The target is a nucleotidyltransferase domain-containing protein from Bacteroidales, and the binder is a 77-residue minibinder.

Target sequence: MSTGLSELHVNILKTLCRHYPEIESIVLFCSRAKGCAKQGSDIDIAIKGAHVSLDTIMHLCSELEESTLPFFVDVLHYDTIKNHALQEHIGNVGITL

Starting binder sequence: MPRRERSSARLRRLRRESAVVLRRIRERFERRPHSDRAQARFDRLEEVFNSPIGQDPPHAEQLLRMLERLLRAFERQ

Structure prediction before any mutation:
Amino acid sequence: MSTGLSELHVNILKTLCRHYPEIESIVLFCSRAKGCAKQGSDIDIAIKGAHVSLDTIMHLCSELEESTLPFFVDVLHYDTIKNHALQEHIGNVGITL
Amino acid sequence: MPRRERSSARLRRLRRESAVVLRRIRERFERRPHSDRAQARFDRLEEVFNSPIGQDPPHAEQLLRMLERLLRAFERQ
């Protein structure tokens, strides 16, 4: 399954997320293929893990911001997304890295 | 003399600015349609603001940046 990202960029995402053992998987999802205009975010990921905390998310976001990735990465915690339709959408169309 | 006062003053300013941006996003969400994704991003950022982690200066600075990005994305619509 193609992610639309280079293998180098996918490896950076995986490496940074592995710093947090509570992260069980990473799901790449993006609405950019459906939209035409640039947003404030280039890449959207949802991380899975019952023990992922707000601290996990903020530290990961900081590492992503300071990384060599040439785009901004928005991070959601899949398990705590309140909107069921959004959660189901990510689960159906997302690409597990 | 340590620069503790400046760090404390900076945190207070970051928190005030974040509160302003949170309010602006909420008001826009109440008045205009927005995506489920935008709502989920907002809910997470609000949770951070209301948690102890939001009192840590590096996280407070990061939070403000994330809030401003969200507000600007909404304003482009």
């Amino acid at each position: 399954m193609s992610t639309g990202l280079s293998e180098l960029h996918v490896n950076i995402l995986k490496t940074l997320c592995r710093h947090y053992p509570e992260i069980e998987s990473i799901v790449l999802f993006c609405s950019r293929a459906k939209g035409c205009a640039k947003q404030g975010s280039d890449i959207d990921i949802a991380i899975k893990g019952a023990h992922v905390s707000l601290d996990t998310i903020m530290h990961l976001c900081s590492e992503l911001e300071e990384s060599t990735l040439p785009f901004f990465v928005d991070v959601l915690h899949y398990d705590t997304i309140k909107n069921h339709a959004l959660q189901e959408h990510i689960g159906n169309v997302g690409i597990t890295l | 003399m340590p620069r503790r006062e400046r760090s404390s003053a900076r945190l207070r300013r970051l928190r005030r600015e974040s509160a302003v941006v949170l309010r602006r996003i909420r008001e826009r969400f109440e008045r205009r349609p927005h995506s489920d994704r935008a709502q989920a991003r907002f809910d997470r950022l609000e949770e951070v603001f209301n948690s102890p982690i939001g009192q840590d200066p590096p996280h407070a600075e990061q939070l403000l940046r994330m809030l401003e990005r969200l507000l600007r994305a909404f304003e482009r619509q």

Both the structures and the binding outcomes described here are computed predictions; none of them has been measured.

## Variant 1: D36P and M66H

This variant carries two binder mutations, D36P in helix 2 and M66H in helix 3. Together they are predicted to be advantageous, and the pair becomes the baseline. D36 hydrogen-bonds to target N83; P36 gives that up but packs against N83 and L86. M66 rests on target M58, whereas H66 sits against C61 and F72 and hydrogen-bonds to E65. A plausible reason is that histidine, both aromatic and polar, suits this mixed patch, though the two mutations aren't separated.

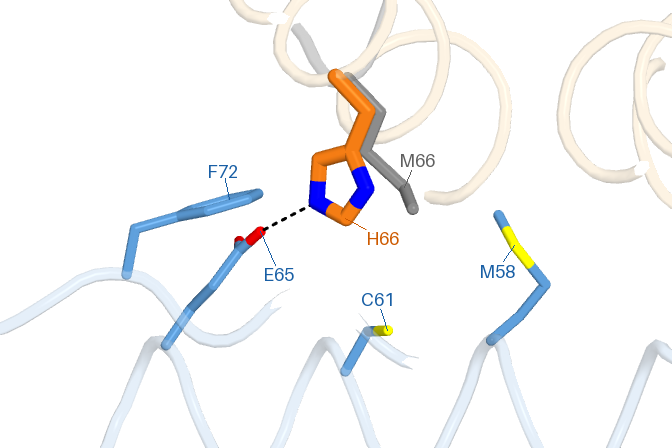
Close-up of M66H, with the old side chain in gray, the new one in orange and target residues M58, C61, E65 and F72 in blue. The close-ups each come from a single predicted structure, whose polar contacts are dashed; some don't hold up in repeat predictions, and the text doesn't count them.

## Variant 2: E47Y and Q62V

The next pair is E47Y in helix 2 and Q62V in helix 3 of the binder. It ranks worse than the baseline, which stays unchanged. Y47 still packs on target L54, as E47 does. At position 62, glutamine packs on M58 and hydrogen-bonds to its backbone; valine keeps the packing, adds S62 and cannot make the hydrogen bond. That loss may contribute, but the larger tyrosine at 47 could equally be responsible.

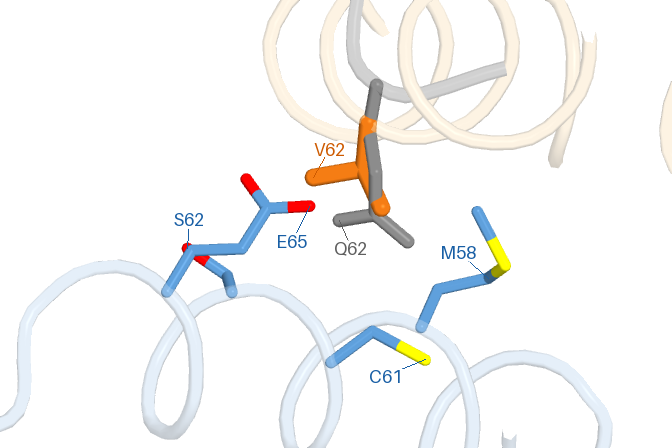
Close-up of Q62V beside target residues M58, C61, S62 and E65.

## Variant 3: R41A and E47A

Here two charged helix 2 residues of the binder are cut back to alanine: R41A and E47A. The variant is predicted to bind far more weakly, so the baseline stands. In the baseline, R41 forms salt bridges with target D44 and D74 and packs on D74, while E47 packs on L54. The variant's modelled pose is too uncertain for its new contacts to be read. The likeliest inference is that losing a positive charge opposite two aspartates hurts.

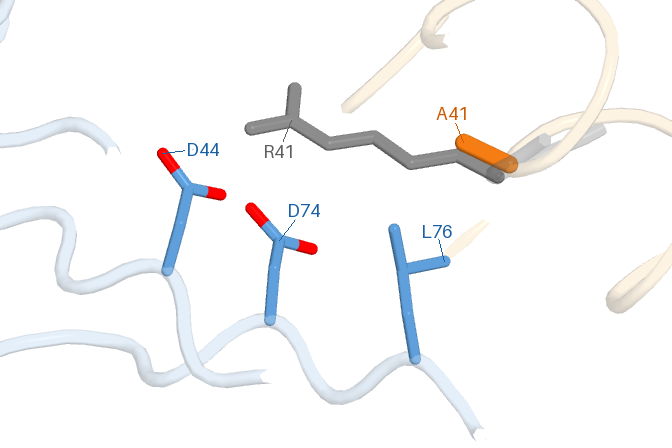
Close-up of R41A, laid onto the earlier design's pose, with target residues D44, D74 and L76.

## Variant 4: R41K and H59Y

Position 41 in helix 2 changes again, this time as R41K, alongside H59Y in helix 3. The pair is predicted to be tolerated, ranking level with the baseline, which is kept. K41 retains the salt bridges to target D44 and D74 and gains hydrogen bonds to S41 and the backbone of Q39. Y59 still packs on target M58 and adds target H59. Keeping the positive charge at 41 probably explains why this swap is so much milder than alanine.

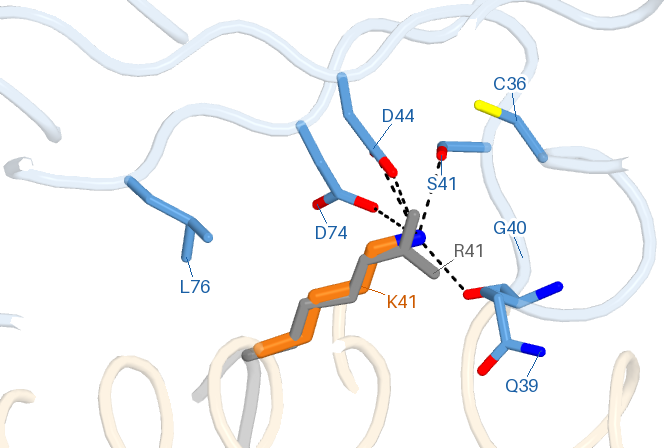
Close-up of R41K with target residues C36, Q39, G40, S41, D44, D74 and L76.

## Variant 5: R44L and H59F

R44L in helix 2 is combined with H59F in helix 3. The variant ranks higher and becomes the new baseline. R44 packs on target I57 and hydrogen-bonds to the backbone of V75; L44 drops that bond and packs on I57 and L76. F59 keeps the contact with target M58 and adds target H59. Both mutations put a nonpolar side chain against largely nonpolar neighbors, which may be why they are expected to help, but their shares can't be split.

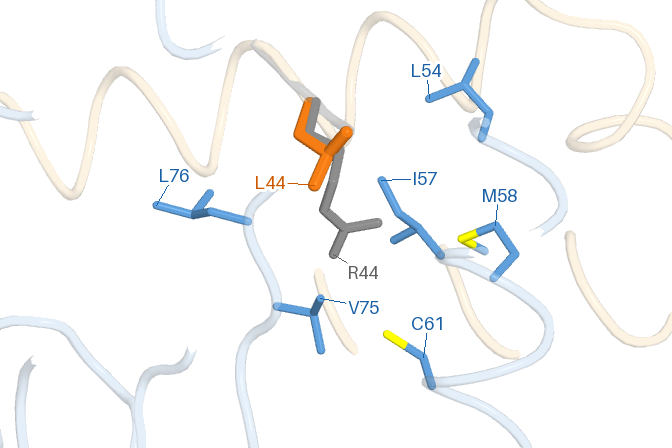
Close-up of R44L with target residues L54, I57, M58, C61, V75 and L76.

## Variant 6: D43G and R69Q

The binder mutations are D43G in helix 2 and R69Q in helix 3. This pair is predicted to be strongly damaging, and the baseline holds. D43 makes only a marginal contact with target K82, and G43 makes no steady one. R69 does more: a salt bridge with D42, a hydrogen bond to the backbone of G40, and packing on F72. Q69 keeps only the packing. The lost charge pairing is a reasonable suspect, although glycine may also loosen helix 2.

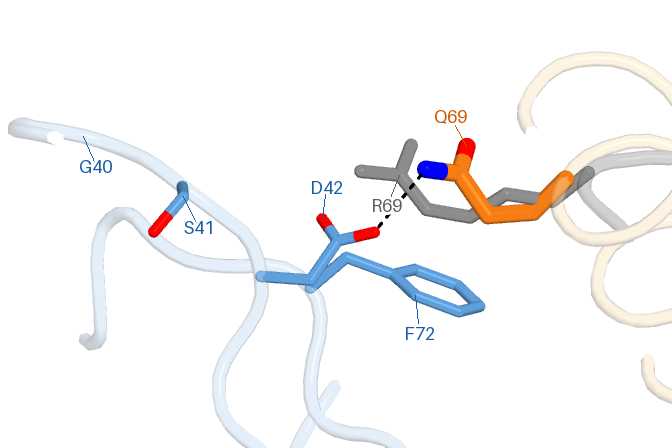
Close-up of R69Q with target residues G40, S41, D42 and F72.

## Variant 7: S51Y and F59L

S51Y falls in the loop between the binder's helices 2 and 3, and F59L in helix 3. The result ranks far lower than the baseline, which is retained. Y51 gains contacts, packing on target L54 and D55 and hydrogen-bonding to D55, where S51 has almost none. Meanwhile F59 packs on target M58 and H59, but L59 only grazes M58 and S62. Losing the aromatic ring is a likely cost, and the new tyrosine contacts evidently don't make up for it.

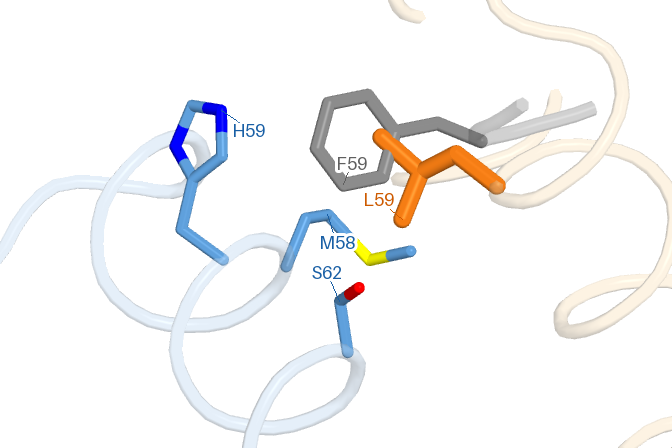
Close-up of F59L with target residues M58, H59 and S62.

## Variant 8: F59H and H66L

Two helix 3 positions change: F59H and H66L. The variant comes out about even with the baseline, so nothing is carried forward. H59 of the binder still packs on target M58 and H59 and hydrogen-bonds to D55. L66 gives up the hydrogen bond to E65 and the packing on C61, but touches M58 and F72. Position 59 keeps an aromatic ring here, which may help to explain why the change is tolerated.

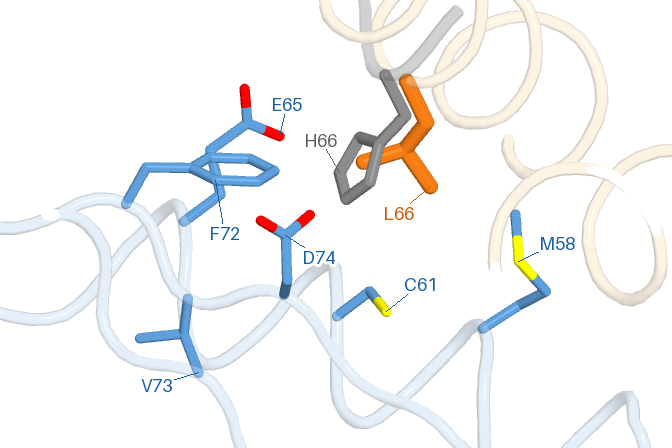
Close-up of H66L with target residues M58, C61, E65, F72, V73 and D74.

## Variant 9: I53M and R65V

I53M sits in the binder's loop, and R65V in helix 3. Together they are predicted to bind much more weakly, leaving the baseline in place. M53 keeps the packing of I53 on target D55 and M58 and adds L54, so its contacts give no obvious cause. R65 forms a salt bridge with target E65; V65 has no steady contact at all. Replacing a charged partner of a glutamate with a nonpolar side chain is the more likely source of the loss.

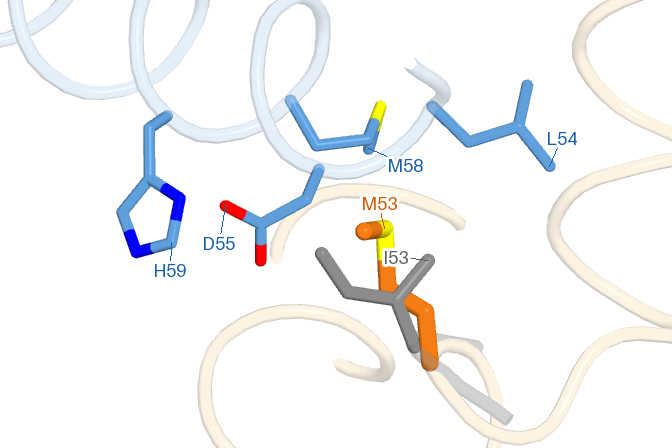
Close-up of I53M with target residues L54, D55, M58 and H59.

## Variant 10: E47K and R69N

This variant joins E47K in helix 2 to R69N in helix 3. It ranks worse, and the baseline is unchanged. K47 packs on target L54 just as E47 does. N69 still packs on F72, but the salt bridge of R69 with D42 and its hydrogen bond to the backbone of G40 are gone. As with glutamine at this position, an uncharged side chain can't pair with the aspartate, which probably matters, though E47K may play a part.

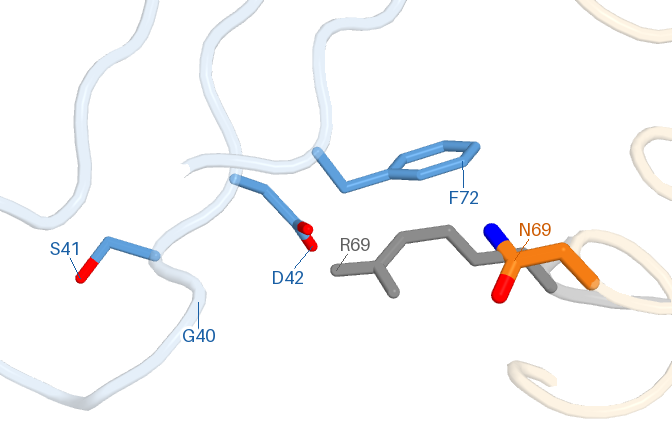
Close-up of R69N with target residues G40, S41, D42 and F72.

## Variant 11: R41K and I53A

R41K in helix 2 returns, now paired with I53A in the loop. The combination is expected to hurt, and the baseline stays. K41 keeps the salt bridge with target D74 and the packing on D74 and L76, losing only a hydrogen bond to the backbone of V75. A53 barely meets D55, where I53 packs on D55 and M58. The smaller side chain may be the weak point, but the pair doesn't settle it.

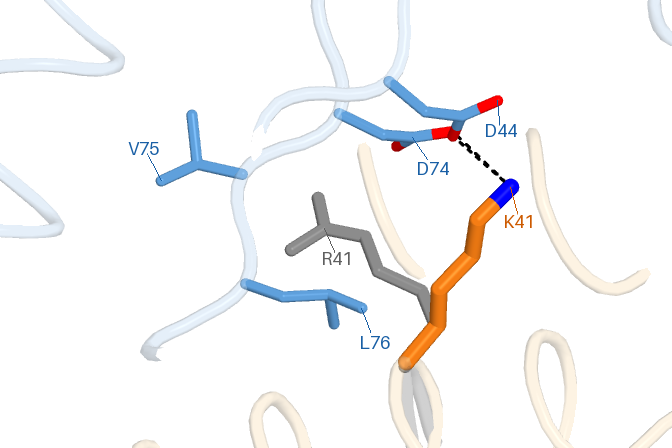
Close-up of R41K with target residues D44, D74, V75 and L76.

## Variant 12: F59Y and R69K

Both mutations lie in the binder's helix 3: F59Y and R69K. The variant ranks lower than the baseline, which is kept. Y59 holds the packing on target M58 and H59 and adds a hydrogen bond to H59. K69 preserves the salt bridge with D42 and the packing on F72, but not the hydrogen bond to the backbone of G40. These small differences don't clearly explain the drop; charge alone may not replace everything arginine does at 69.

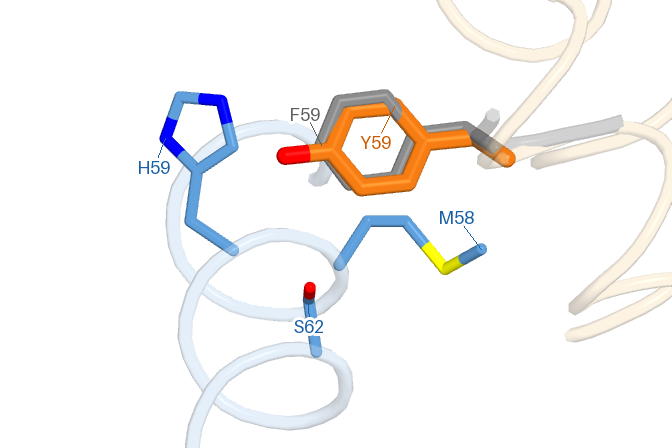
Close-up of F59Y with target residues M58, H59 and S62.

## Variant 13: R41K and Q62I

R41K in helix 2 appears once more, this time with Q62I in helix 3. The pair is predicted to bind more tightly and becomes the baseline. K41 again keeps its salt bridge with target D74 and its packing on D74 and L76. Q62 hydrogen-bonds to the backbones of M58 and S62; I62 trades those bonds for packing on M58, S62 and E65. Greater nonpolar contact with M58 may help, but the gain belongs to the pair.

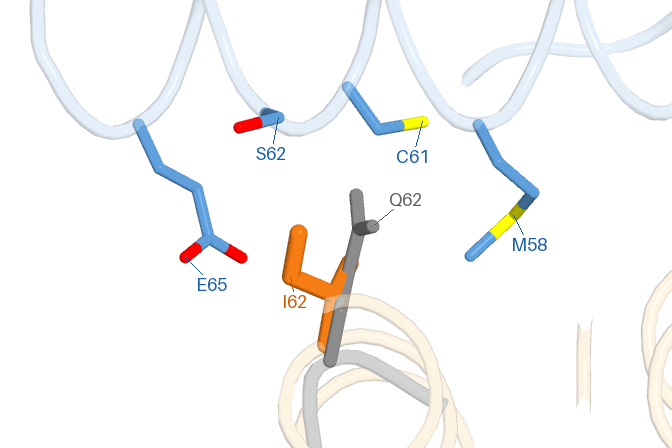
Close-up of Q62I with target residues M58, C61, S62 and E65.

## Variant 14: R37L and K41R

Two helix 2 positions change, R37L and K41R. The variant is predicted to be tolerated, with no real shift in rank, and the baseline remains. R37 packs on target F29 and C30 and forms a salt bridge with D44. L37 loses the charge pairing but rests on F29 and S31. R41 bridges both D44 and D74, so a positive charge still faces D44, which could offset the loss at 37.

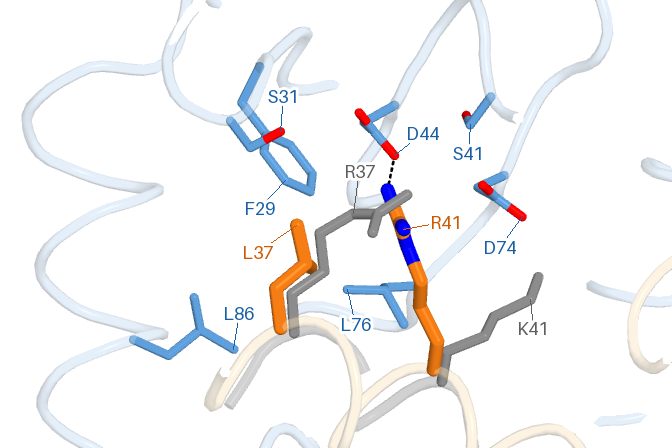
Close-up of K41R and R37L with target residues F29, S31, S41, D44, D74, L76 and L86.

## Variant 15: R37I and I53A

R37I in helix 2 comes with I53A in the loop. The outcome is on a par with the baseline, which is retained. I37 gives up the salt bridge with target D44 and packs on F29 and L86. A53 only skims L54 and D55, in place of the packing of I53 on D55 and M58. Nonpolar contact with F29 and L86 may compensate for the lost charge pairing at 37.

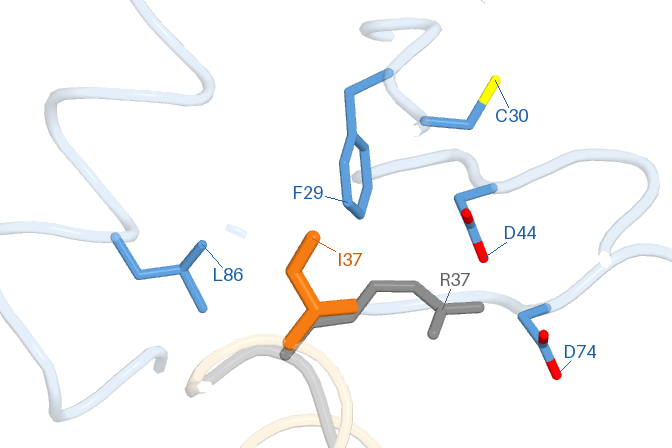
Close-up of R37I with target residues F29, C30, D44, D74 and L86.

## Variant 16: E47A and I62L

E47A in helix 2 is tested with I62L in helix 3. The two are predicted to be tolerated, and the baseline is not replaced. A47 still packs on target L54. L62 packs on M58, C61 and S62, where I62 has M58, S62 and E65. Leucine and isoleucine are similar in size and polarity, which fits the near-equal ranking.

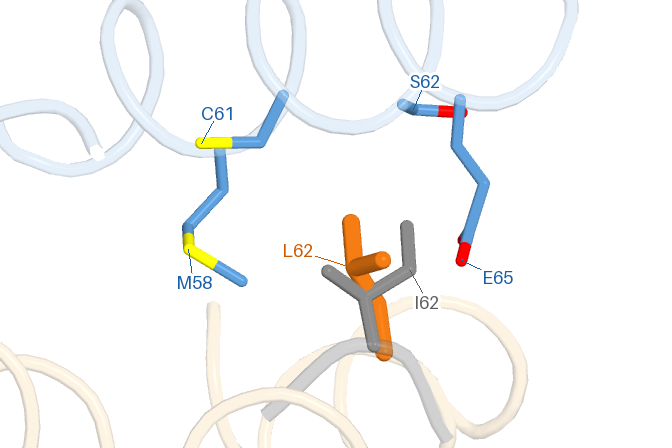
Close-up of I62L with target residues M58, C61, S62 and E65.

## Variant 17: R37V and I53A

R37V in helix 2 is joined by I53A in the loop. This variant ranks about level with the baseline, so no mutation is kept. V37 packs on target F29 and S31 without the salt bridge R37 makes to D44, and A53 has only slight contact with L54 and D55. As with leucine and isoleucine at 37, nonpolar contact with F29 persists, a likely reason the change costs little.

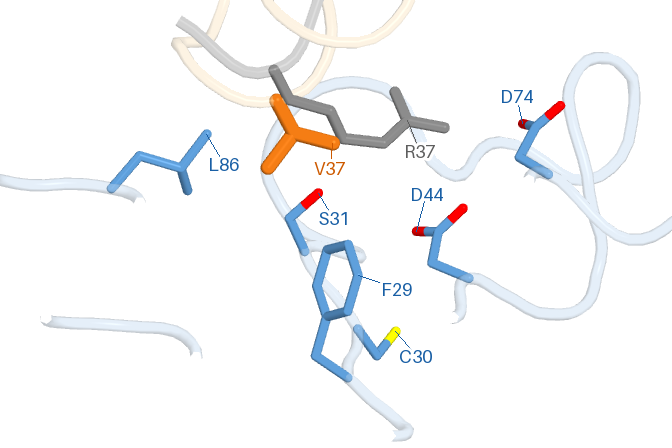
Close-up of R37V with target residues F29, C30, S31, D44, D74 and L86.

## Variant 18: H66W and R69W

Tryptophan enters helix 3 twice, as H66W and R69W. The variant is predicted to bind more weakly, and the baseline stands. W66 packs on target C61 and F72, one more residue than H66 touches. W69 packs on D42 and F72 but can't form the salt bridge R69 makes with D42. The missing charge probably outweighs the extra aromatic surface, although W66 may contribute.

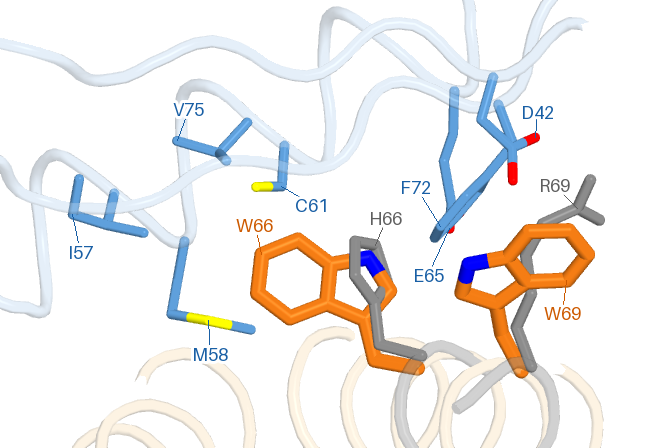
Close-up of H66W and R69W with target residues D42, I57, M58, C61, E65, F72 and V75.

## The best design and what this target wants

The best design is variant 13, which carries D36P, R41K, R44L, H59F, Q62I and M66H. It is predicted to rank far better than the starting binder.

Final binder sequence: MPRRERSSARLRRLRRESAVVLRRIRERFERRPHSPRAQAKFDLLEEVFNSPIGQDPPFAEILLRHLERLLRAFERQ

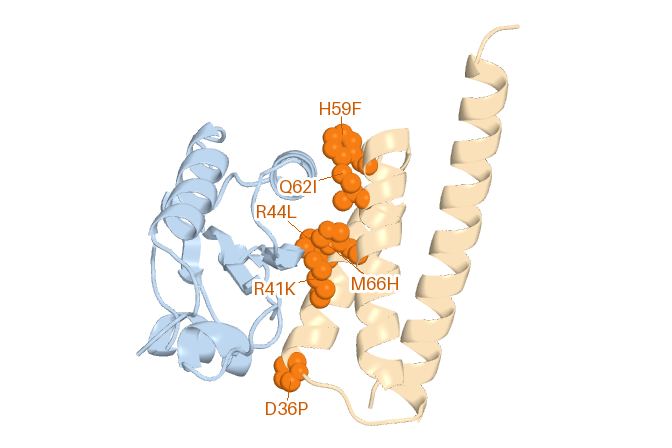
The whole final complex, with the target in pale blue, the binder in pale orange and the side chains that differ from the start as orange spheres.

The predictions favor a binder whose helices 2 and 3 combine positive charges with nonpolar and aromatic side chains. Position 41 wants lysine or arginine facing target D74 and D44; the variant with alanine there falls far behind. Arginine is the safest choice at 69, near D42 and F72: every variant that replaces it ranks worse, though always with a second mutation. Arginine at 65, opposite E65, also looks worth keeping, on the evidence of one paired variant.

Between the charges, leucine at 44 suits I57 and L76, and isoleucine or leucine at 62 suits M58. An aromatic side chain is the better bet at 59, against target M58 and H59, since the variant with leucine there does far worse. Position 66 accepts histidine or leucine near F72, while tryptophan is doubtful.

Some positions are more forgiving. Position 37 tolerates leucine, isoleucine or valine beside F29, and alanine is tolerated at 47 and, in some combinations, at 53. What to avoid, above all, is removing the positive charges that face the target's acidic residues. Extra contacts are no guarantee either: the variants with S51Y and H66W gain some and still rank lower.